The binder is an antibody Fv that covers a ridge formed by two helices of a small bacterial protein and the loop beside them. The target is a helix-turn-helix protein from Pseudomonadota, a fold best known for binding DNA. Every structure and every binding verdict below is a prediction computed from a modelled interface; nothing here has been measured.

Target: MTPLQYQKKLRLLEARRMIPAQGMKVGSAAYATDYESPSQFSREYARMFGLPPKQDATTGSLALEDDVVKPRG

Starting design, heavy chain (HC) and light chain (LC): VH: EVQLQESGPSLVKPSQTLSLTCSVTGDSITRRLWSWIRKFPGNKLEYMGYIDPDGDTYYHPSLKSRISITRDTSKNQYYLQLNSVTTEDTATYYCARLSLFYWGQGTSVTVSS VL: DIVLTQSPATLSVTPGDSVSLSCRASQSVGSFLHWYQQKSHESPRLLIKYAKLRESGIPSRFSGSGSGTDFTLSINSVETEDFGMYFCQQSRQLPLTFGGGTKLEIK

This is the structural model for those sequences.
């Protein structure tokens, strides 16, 4: 895994946590992890996690093996 | 290429409102999350909050009753207001873009009679 | 809030020494830990992001390691320009929090 691929994975994992755990909007999570556009973020997110970020957040499929996120209320 | 510059008074009296401006060049404040951070005497850093592209805010829970972050998109500026200050609010205040990889130079604010 | 505890508070060294600075988190932050340098009268400068990724333009003598709760910033062969404050910062959750810092000073 190249350093750029590693950073990309971590940015997506970081953003995935922010949406449900912090109540952060999808577009804001993209910007908080330095994506230039929410649409680029959504495509890369879906490629990595299998779902677009908005759909992933609403289905409760955000628990990761190394990073457990609990739904808010 | 993005540059952030803080401005405002260096001295504020207790019980008054601290008001600071962050002027941004090289990026639009409508596309990112724009933050305020402060550093107290003794080098303790505190994240204060952000404003998002829709104008919605996040505030540190300990400041939520006193803080307001606003913006003027026509001037590409965003603002910090901190009400009812005490000497404990004496700090260097920074504006920054979240993910905190771009910071302003900081502005020193003393709260004193 | 996630508390980041840095140690030692002060590290006195001679140029040419190799040093390690510790950051310990009160709960796991995964790899969402970043290191900054701050010299007197300057803003923080990003050194290492995501525990181990050196920022562009940062000398290779700086390296980061760790995950979860225990993190280390290493400086191999300290140079005179390296003296100053060093902070860790977590981005796992809001509010973002910073360590109390380690002052690297000349012996």
């Amino acid at each position: 895994m190249t350093p750029l691929q590693y950073q990309k994975k971590l940015r997506l994992l970081e953003a995935r946590r922010m949406i449900p755990a912090q109540g952060m909007k999808v577009g804001s999570a993209a910007y908080a992890t330095d994506y230039e556009s929410p649409s680029q973020f959504s495509r890369e997110y879906a490629r990595m996690f299998g779902l677009p970020p908005k759909q992933d957040a609403t289905t409760g499929s955000l628990a990761l093996e190394d990073d457990v996120v609990k739904p808010r209320g | 290429e993005v540059q952030l510059q803080e401005s405002g008074p260096s001295l504020v009296k207790p019980s008054q409102t601290l008001s600071l401006t962050c002027s941004v060049t090289g990026d639009s404040i409508t596309r990112r999350l724009w933050s305020w951070i402060r550093k107290f005497p003794g080098n303790k850093l505190e994240y204060m909050g952000y404003i998002d592209p829709d104008g919605d805010t996040y505030y540190h829970p300990s400041l939520k009753s006193r803080i307001s972050i606003t913006r003027d998109t026509s001037k590409n500026q965003y603002y910090l207001q901190l009400n009812s200050v005490t000497t404990e609010d004496t700090a260097t205040y920074y504006c920054a873009r979240l993910s905190l990889f771009y910071w302003g130079q900081g502005t020193s604010v003393t709260v004193s009679s | 809030d996630i508390v980041l505890t840095q140690s030692p508070a002060t590290l006195s060294v001679t140029p040419g020494d190799s040093v390690s600075l510790s950051c310990r988190a009160s709960q796991s932050v995964g790899s969402f830990l970043h290191w900054y340098q701050q010299k007197s009268h300057e803003s923080p400068r990003l050194l290492i992001k995501y525990a181990k990724l050196r920022e562009s333009g940062i000398p290779s003598r700086f390296s980061g390691s760790g995950s979860g709760t225990d993190f280390t910033l290493s400086i191999n062969s300290v140079e005179t320009e390296d003296f100053g404050m060093y902070f860790c910062q977590q981005s796992r959750q809001l509010p973002l929090t910073f360590g109390g810092g380690t002052k690297l000073e000349i012996k």

Residues are numbered sequentially along each chain. LC faces the target's first helix, from P3 to M18, where greasy L10 and L13 sit among polar Q7, charged R11, E14 and R17, and aromatic Y6. HC covers the second patch: M24, K25, S28, Y31 and A32, then D34 to E36. In the starting model, HC R31 and R32 pair with target E36, while HC D52, D54 and D56 surround target K25. LC F32 and Y50 lie against the first helix. This design is the first parent.

### Variant 1: LC S31->P, K52->M, L53->M

CDR-L1 and CDR-L2 rest on the start of the first helix. What happens if three of their side chains change together?

Prediction: the variant is predicted to be neutral, so the parent stays. P31 still packs against target L10, as S31 did, and M52 still touches target Y6. M53 keeps target Q7 but loses Y6, and the neighboring LC F32 loses L10. The likely reason for so little change is that the new side chains cover much the same surface.

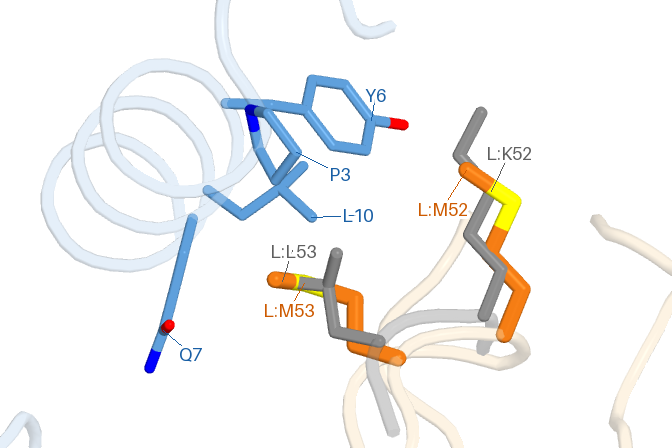
LC L53->M and K52->M near target P3, Y6, Q7 and L10, with the old side chains gray, the new ones orange and the target's residues blue. Here and below, any dashes link polar atoms that lie close in one sampled model; the description keeps to bonds found in a majority of the models.

### Variant 2: LC G30->F

G30 in CDR-L1 has no side chain and no steady contact with the target. Could a large aromatic ring find something to hold?

Prediction: neutral again, and the parent is kept. F30 does reach target R17, but LC S31 gives up its contact with target L10. One contact gained for one lost may explain the flat result.

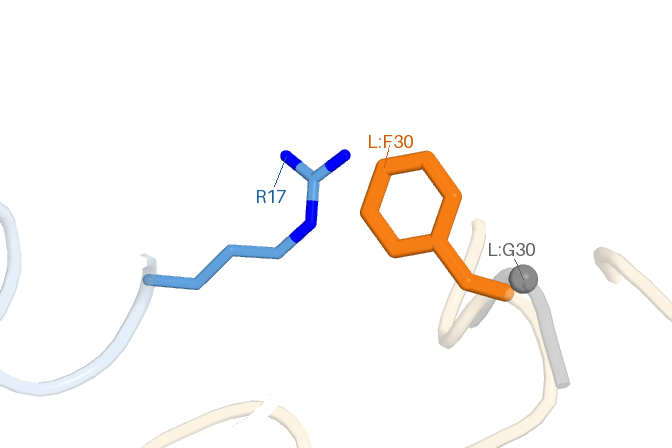
LC G30->F beside target R17.

### Variant 3: HC L98->D, LC R92->S, LC L94->K

L98 in CDR-H3 packs on target A32. In CDR-L3, R92 sits near target R17, a like charge, while bridging to target D67; L94 holds target Q22. Does a more polar set work here?

Prediction: this variant is expected to bind about as well as the parent, which is unchanged. D98 moves to target Y31, S92 makes a backbone hydrogen bond to target R17, and K94 trades Q22 for M24. Against that, the salt bridges from R92 to D67 and from HC R31 to target E36 are gone. Gains and losses plausibly offset each other.

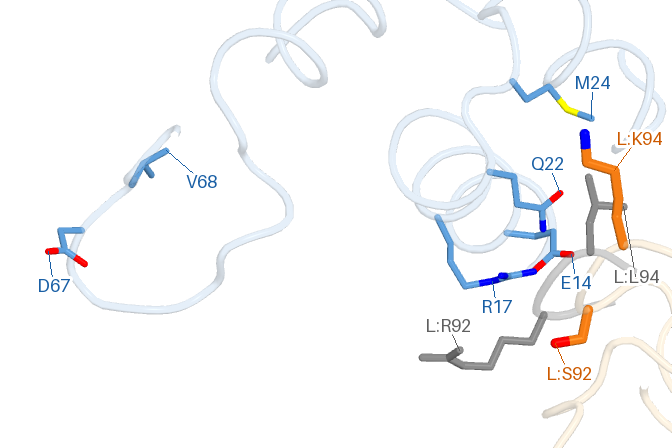
LC R92->S and L94->K near target E14, R17, Q22, M24, D67 and V68.

### Variant 4: HC R31->L, HC D52->N, LC F32->I

HC R31 pairs with target E36, HC D52 pairs with target K25, and LC F32 packs across target L10, L13, E14 and R17. Can all three be replaced by uncharged or non-aromatic residues?

Prediction: deleterious, so the parent stays. The model finds no reliable placement for any of the new side chains. Leucine and asparagine carry no charge and cannot form the old salt bridges, which probably contributes; the share owed to F32->I cannot be separated.

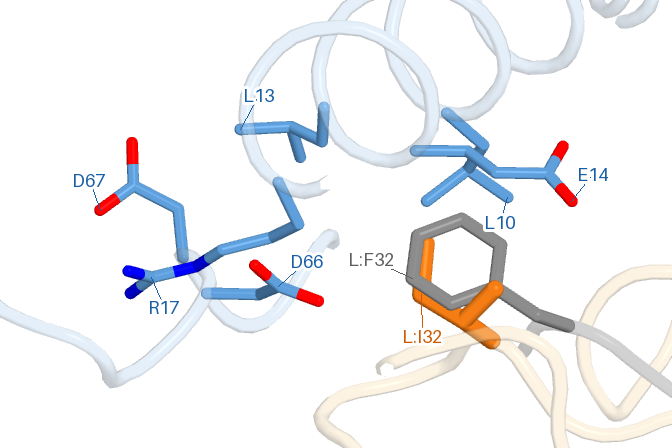
LC F32->I near target L10, L13, E14, R17, D66 and D67.

### Variant 5: HC L98->N, LC R92->Y, LC L96->W

The same two CDR-H3 and CDR-L3 positions change again, now joined by LC L96, which has no steady contact in the parent. Do asparagine and two aromatics suit this surface?

Prediction: strongly beneficial, and this variant becomes the new parent. W96 packs on target M18, M24 and A32. Y92 gives up the bridge to D67 but stacks on target R17, hydrogen-bonds to it, and adds backbone hydrogen bonds to R17 and Q22. N98 shifts from A32 to Y31. A plausible reason is that large aromatics cover more of this mixed greasy and polar surface, though the three replacements were not tested separately.

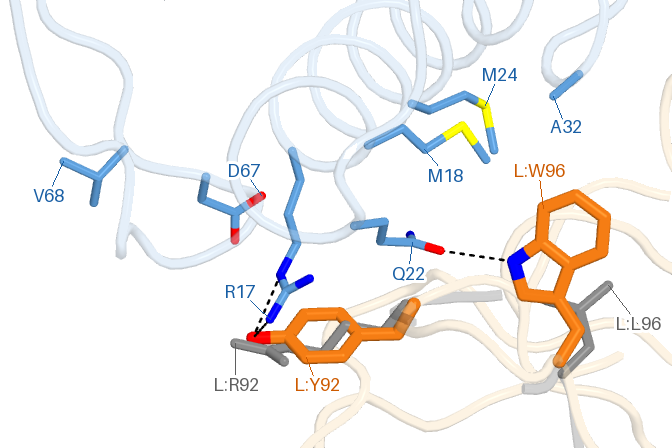
LC R92->Y and L96->W near target R17, M18, Q22, M24, A32, D67 and V68.

### Variant 6: LC G30->F

The phenylalanine at LC 30 returns, this time beside Y92 and W96. Does the new setting change its effect?

Prediction: it is expected to be a weaker binder, and the parent is retained. F30 makes only a faint contact with target D66. A greasy ring with an acidic neighbor and little else to cover is a likely poor trade.

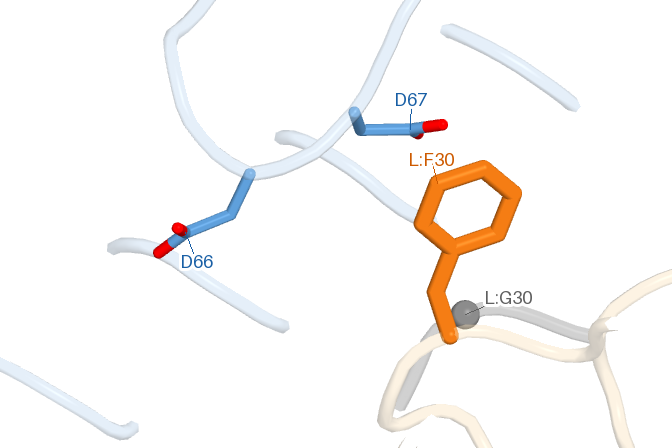
LC G30->F near target D66 and D67.

### Variant 7: LC G30->F, L53->F, Q93->S

F30 now comes with a larger ring at LC 53, which packs on target Y6 and Q7, and a smaller residue at LC 93, which lightly touches target R17 and Q22. Does the combination help?

Prediction: deleterious; the parent does not change. F53 extends its packing to target P3 and L10, and F30 finds L64 and E65, yet S93 keeps only a light touch on Q22. The wider packing does not explain the loss. G30->F was also unfavorable alone, so it is a suspect.

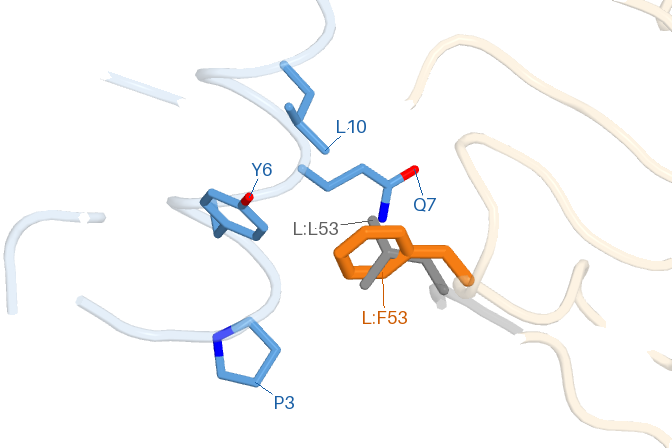
LC L53->F near target P3, Y6, Q7 and L10.

### Variant 8: HC Y50->L

Y50 in CDR-H2 packs on target M24. Leucine is also greasy, so is it an adequate substitute?

Prediction: strongly deleterious, and the parent stands. L50 has no dependable position in the model, and the packing on M24 is lost. Since leucine is hydrophobic too, the tyrosine's size and aromatic ring probably matter here.

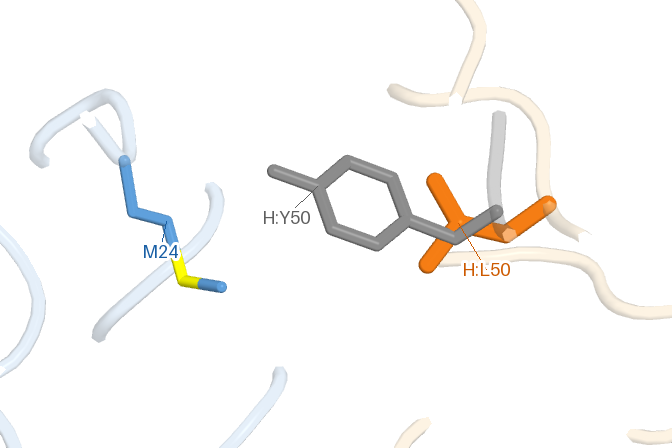
HC Y50->L beside target M24.

### Variant 9: LC G30->F, L53->F

This pair leaves Q93 alone. Do the two phenylalanines do better by themselves?

Prediction: the pair is expected to bind more weakly than the parent, which remains in place. F53 packs on target P3, Y6 and Q7, one more residue than L53 reached, while F30 lands on V68. Again the added contacts do not account for the result, and F30 remains the likelier burden.

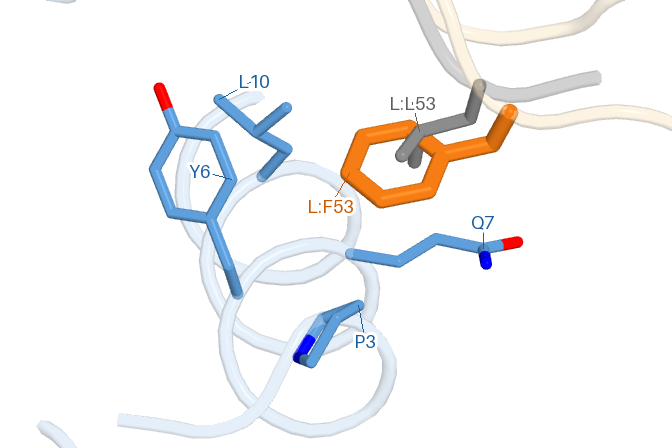
LC L53->F near target P3, Y6, Q7 and L10.

### Variant 10: LC K52->M

In the current parent, K52 in CDR-L2 has no steady contact. Would a flexible, uncharged side chain do more?

Prediction: neutral, with no change of parent. M52 packs on target Y6, but this one contact seems too small to matter, perhaps because it lies at the edge of the interface.

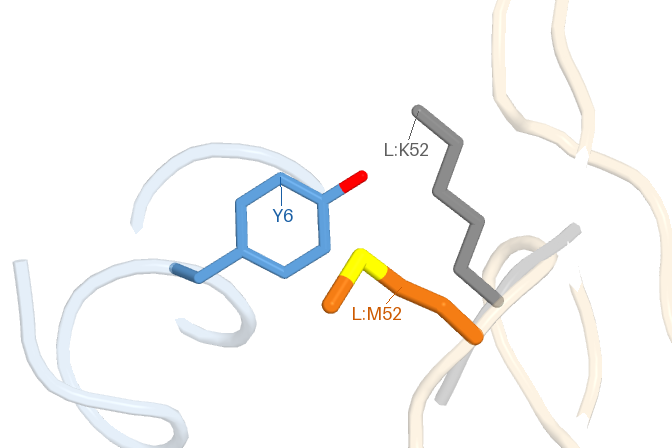
LC K52->M beside target Y6.

### Variant 11: HC D56->N, HC N98->A, LC L53->E

HC D56 forms a salt bridge with target K25, HC N98 packs on target Y31, and LC L53 packs on target Y6 and Q7. What if one loses its charge, one its polar group and one its greasy character?

Prediction: strongly deleterious; the parent is kept. None of the three new residues settles into a clear position, and all those contacts vanish. Asparagine cannot replace the charge pairing with K25, a probable part of the loss, but the blame cannot be divided.

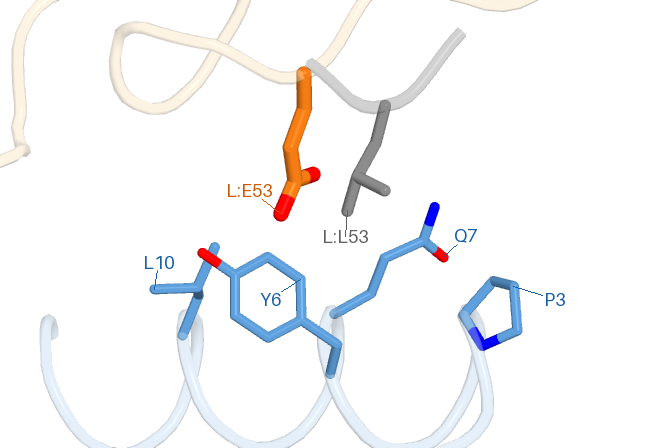
LC L53->E near target P3, Y6, Q7 and L10.

### Variant 12: HC P53->D, LC G30->F

P53 in CDR-H2 packs on target Y31. Can an acidic residue stand in for it while F30 is present?

Prediction: deleterious, so the parent carries on. D53 still packs on Y31 and F30 touches target V68, but HC L33 loses target A32. F30 was unfavorable alone, so this result says little about P53->D itself.

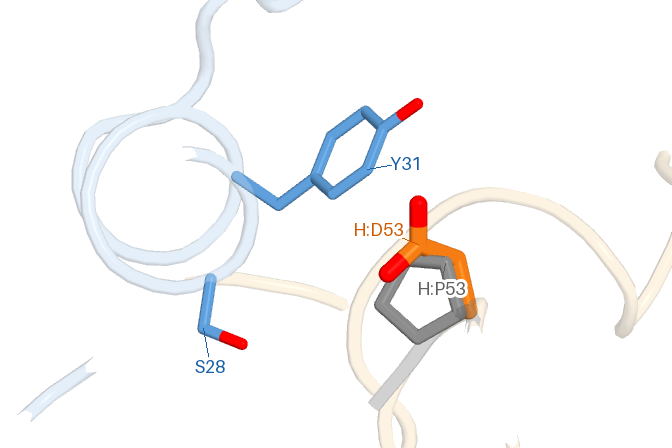
HC P53->D near target S28 and Y31.

### Variant 13: LC G30->F, Q93->S

Here F30 is paired only with the smaller serine at LC 93. Does that make room for it?

Prediction: a weaker binder is expected, and the parent is unchanged. F30 has no steady contact at all, and S93 loses the light touch on target R17. An exposed greasy ring that covers nothing is a likely cost.

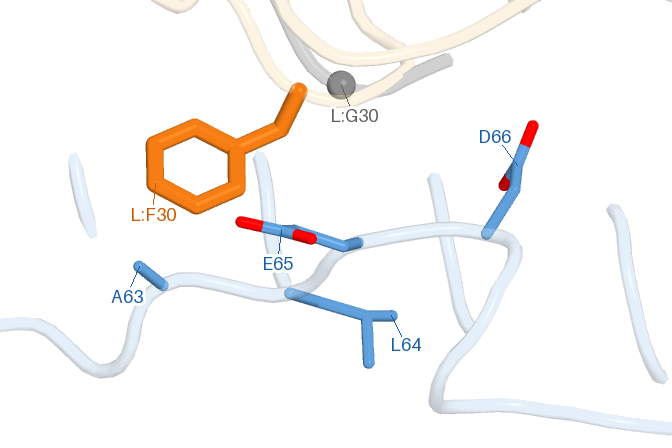
LC G30->F near target A63, L64, E65 and D66.

### Variant 14: HC L33->W, LC S31->N, LC F32->W

HC L33 packs on target S28 and A32, LC S31 on L10, and LC F32 on L10, L13 and E14. Is there space for two tryptophans?

Prediction: strongly deleterious; the parent stays. All three new residues lack a trustworthy pose, and their contacts disappear. Tryptophan is much bulkier than leucine or phenylalanine, so crowding is a reasonable guess, though no single replacement is isolated.

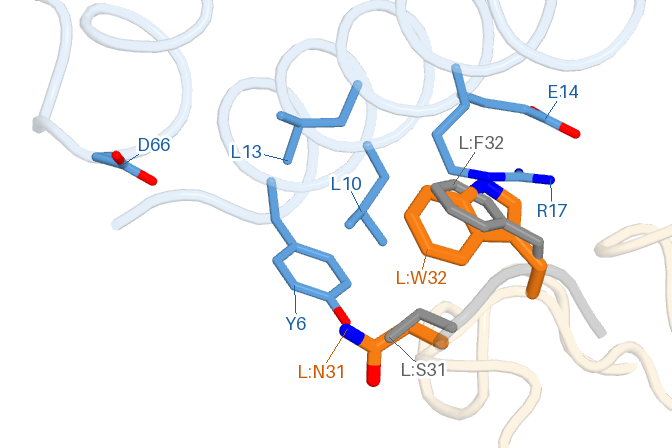
LC F32->W and S31->N near target Y6, L10, L13, E14, R17 and D66.

### Variant 15: HC F101->M, LC K52->M

HC F101 in CDR-H3 only grazes target D34. K52->M returns alongside it. Does the pair add up to more?

Prediction: beneficial, and this variant becomes the parent. M101 has no steady contact, M52 lightly touches target Y6, and LC S91 gains a backbone hydrogen bond to target Q22. K52->M alone was neutral on the same parent, which points to F101->M or to the pair acting together. The direct contacts do not explain why.

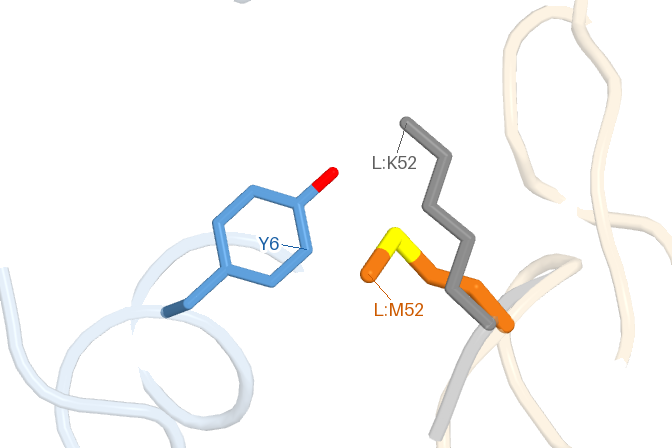
LC K52->M beside target Y6.

### Variant 16: LC L53->F

F53 is now tried without F30, on the parent that carries M52 and M101. How does it fare?

Prediction: beneficial, and the parent is replaced once more. F53 keeps target Y6 and Q7 and adds P3, while LC S31 regains L10. The larger aromatic side chain probably covers more of the helix's first turns.

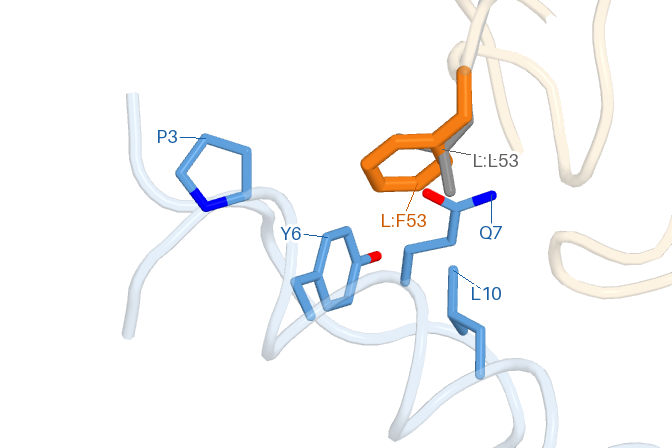
LC L53->F near target P3, Y6, Q7 and L10.

### Variant 17: LC L94->K

L94 packs on target Q22 and makes a backbone hydrogen bond to it. Can a long charged chain take its place?

Prediction: neutral, so the parent holds. K94 still packs on Q22 and adds M24, but the backbone hydrogen bond is gone. That exchange may be close to even.

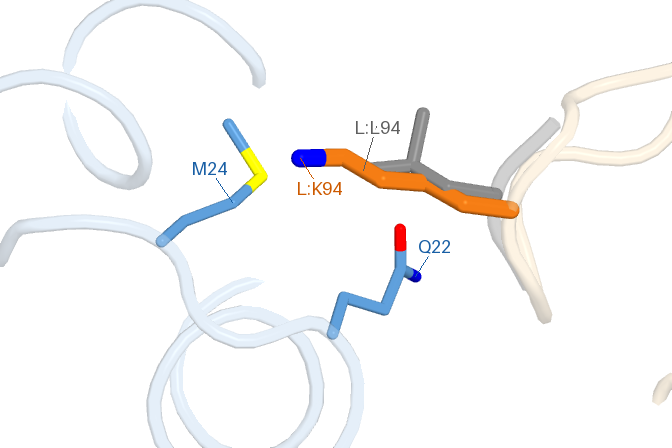
LC L94->K near target Q22 and M24.

### The final design

The best design is the parent from variant 16. It carries HC L98->N and F101->M with LC K52->M, L53->F, R92->Y and L96->W, and is expected to be a far stronger binder than the starting design.

Final design: VH: EVQLQESGPSLVKPSQTLSLTCSVTGDSITRRLWSWIRKFPGNKLEYMGYIDPDGDTYYHPSLKSRISITRDTSKNQYYLQLNSVTTEDTATYYCARNSLMYWGQGTSVTVSS VL: DIVLTQSPATLSVTPGDSVSLSCRASQSVGSFLHWYQQKSHESPRLLIKYAMFRESGIPSRFSGSGSGTDFTLSINSVETEDFGMYFCQQSYQLPWTFGGGTKLEIK

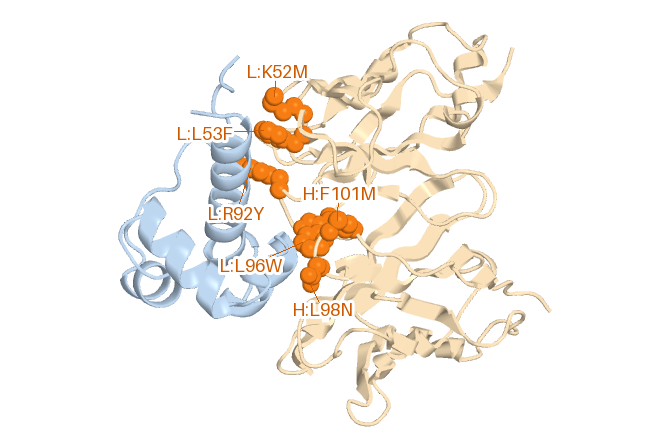
The whole final complex, with the target pale blue, the binder pale orange, and the side chains that differ from the start shown as orange spheres.

### What this target wants from a binder

Against the first helix, the predictions favor aromatic side chains on LC. Phenylalanine at LC 53 suits P3, Y6 and Q7, provided LC 30 stays glycine. F30 was neutral in the starting design but unfavorable in every later variant that carried it. Keep F32 too: isoleucine and tryptophan both appeared only in losing groups, so the warning is real but not isolated.

In CDR-L3, tyrosine at 92 and tryptophan at 96 came with the largest predicted gain, shared with HC N98. They address R17, Q22 and M24. LC 94 tolerates leucine or lysine, and LC 52 tolerates lysine or methionine.

On HC, Y50 against M24 is the clearest single requirement. Target K25 calls for acidic partners at HC 52, 54 and 56; removing the charge at 52 or 56 featured in losing groups, while 54 was never varied. Target E36 is matched by the positive charge of HC R32. Keep HC L33 at its present size, since tryptophan there belonged to a strongly losing group. At HC 98, asparagine fits beside Y31, whereas alanine appeared only in a losing group.

Above all, the predictions warn against bulk that finds no firm contact, and against giving up a charge that already has a partner.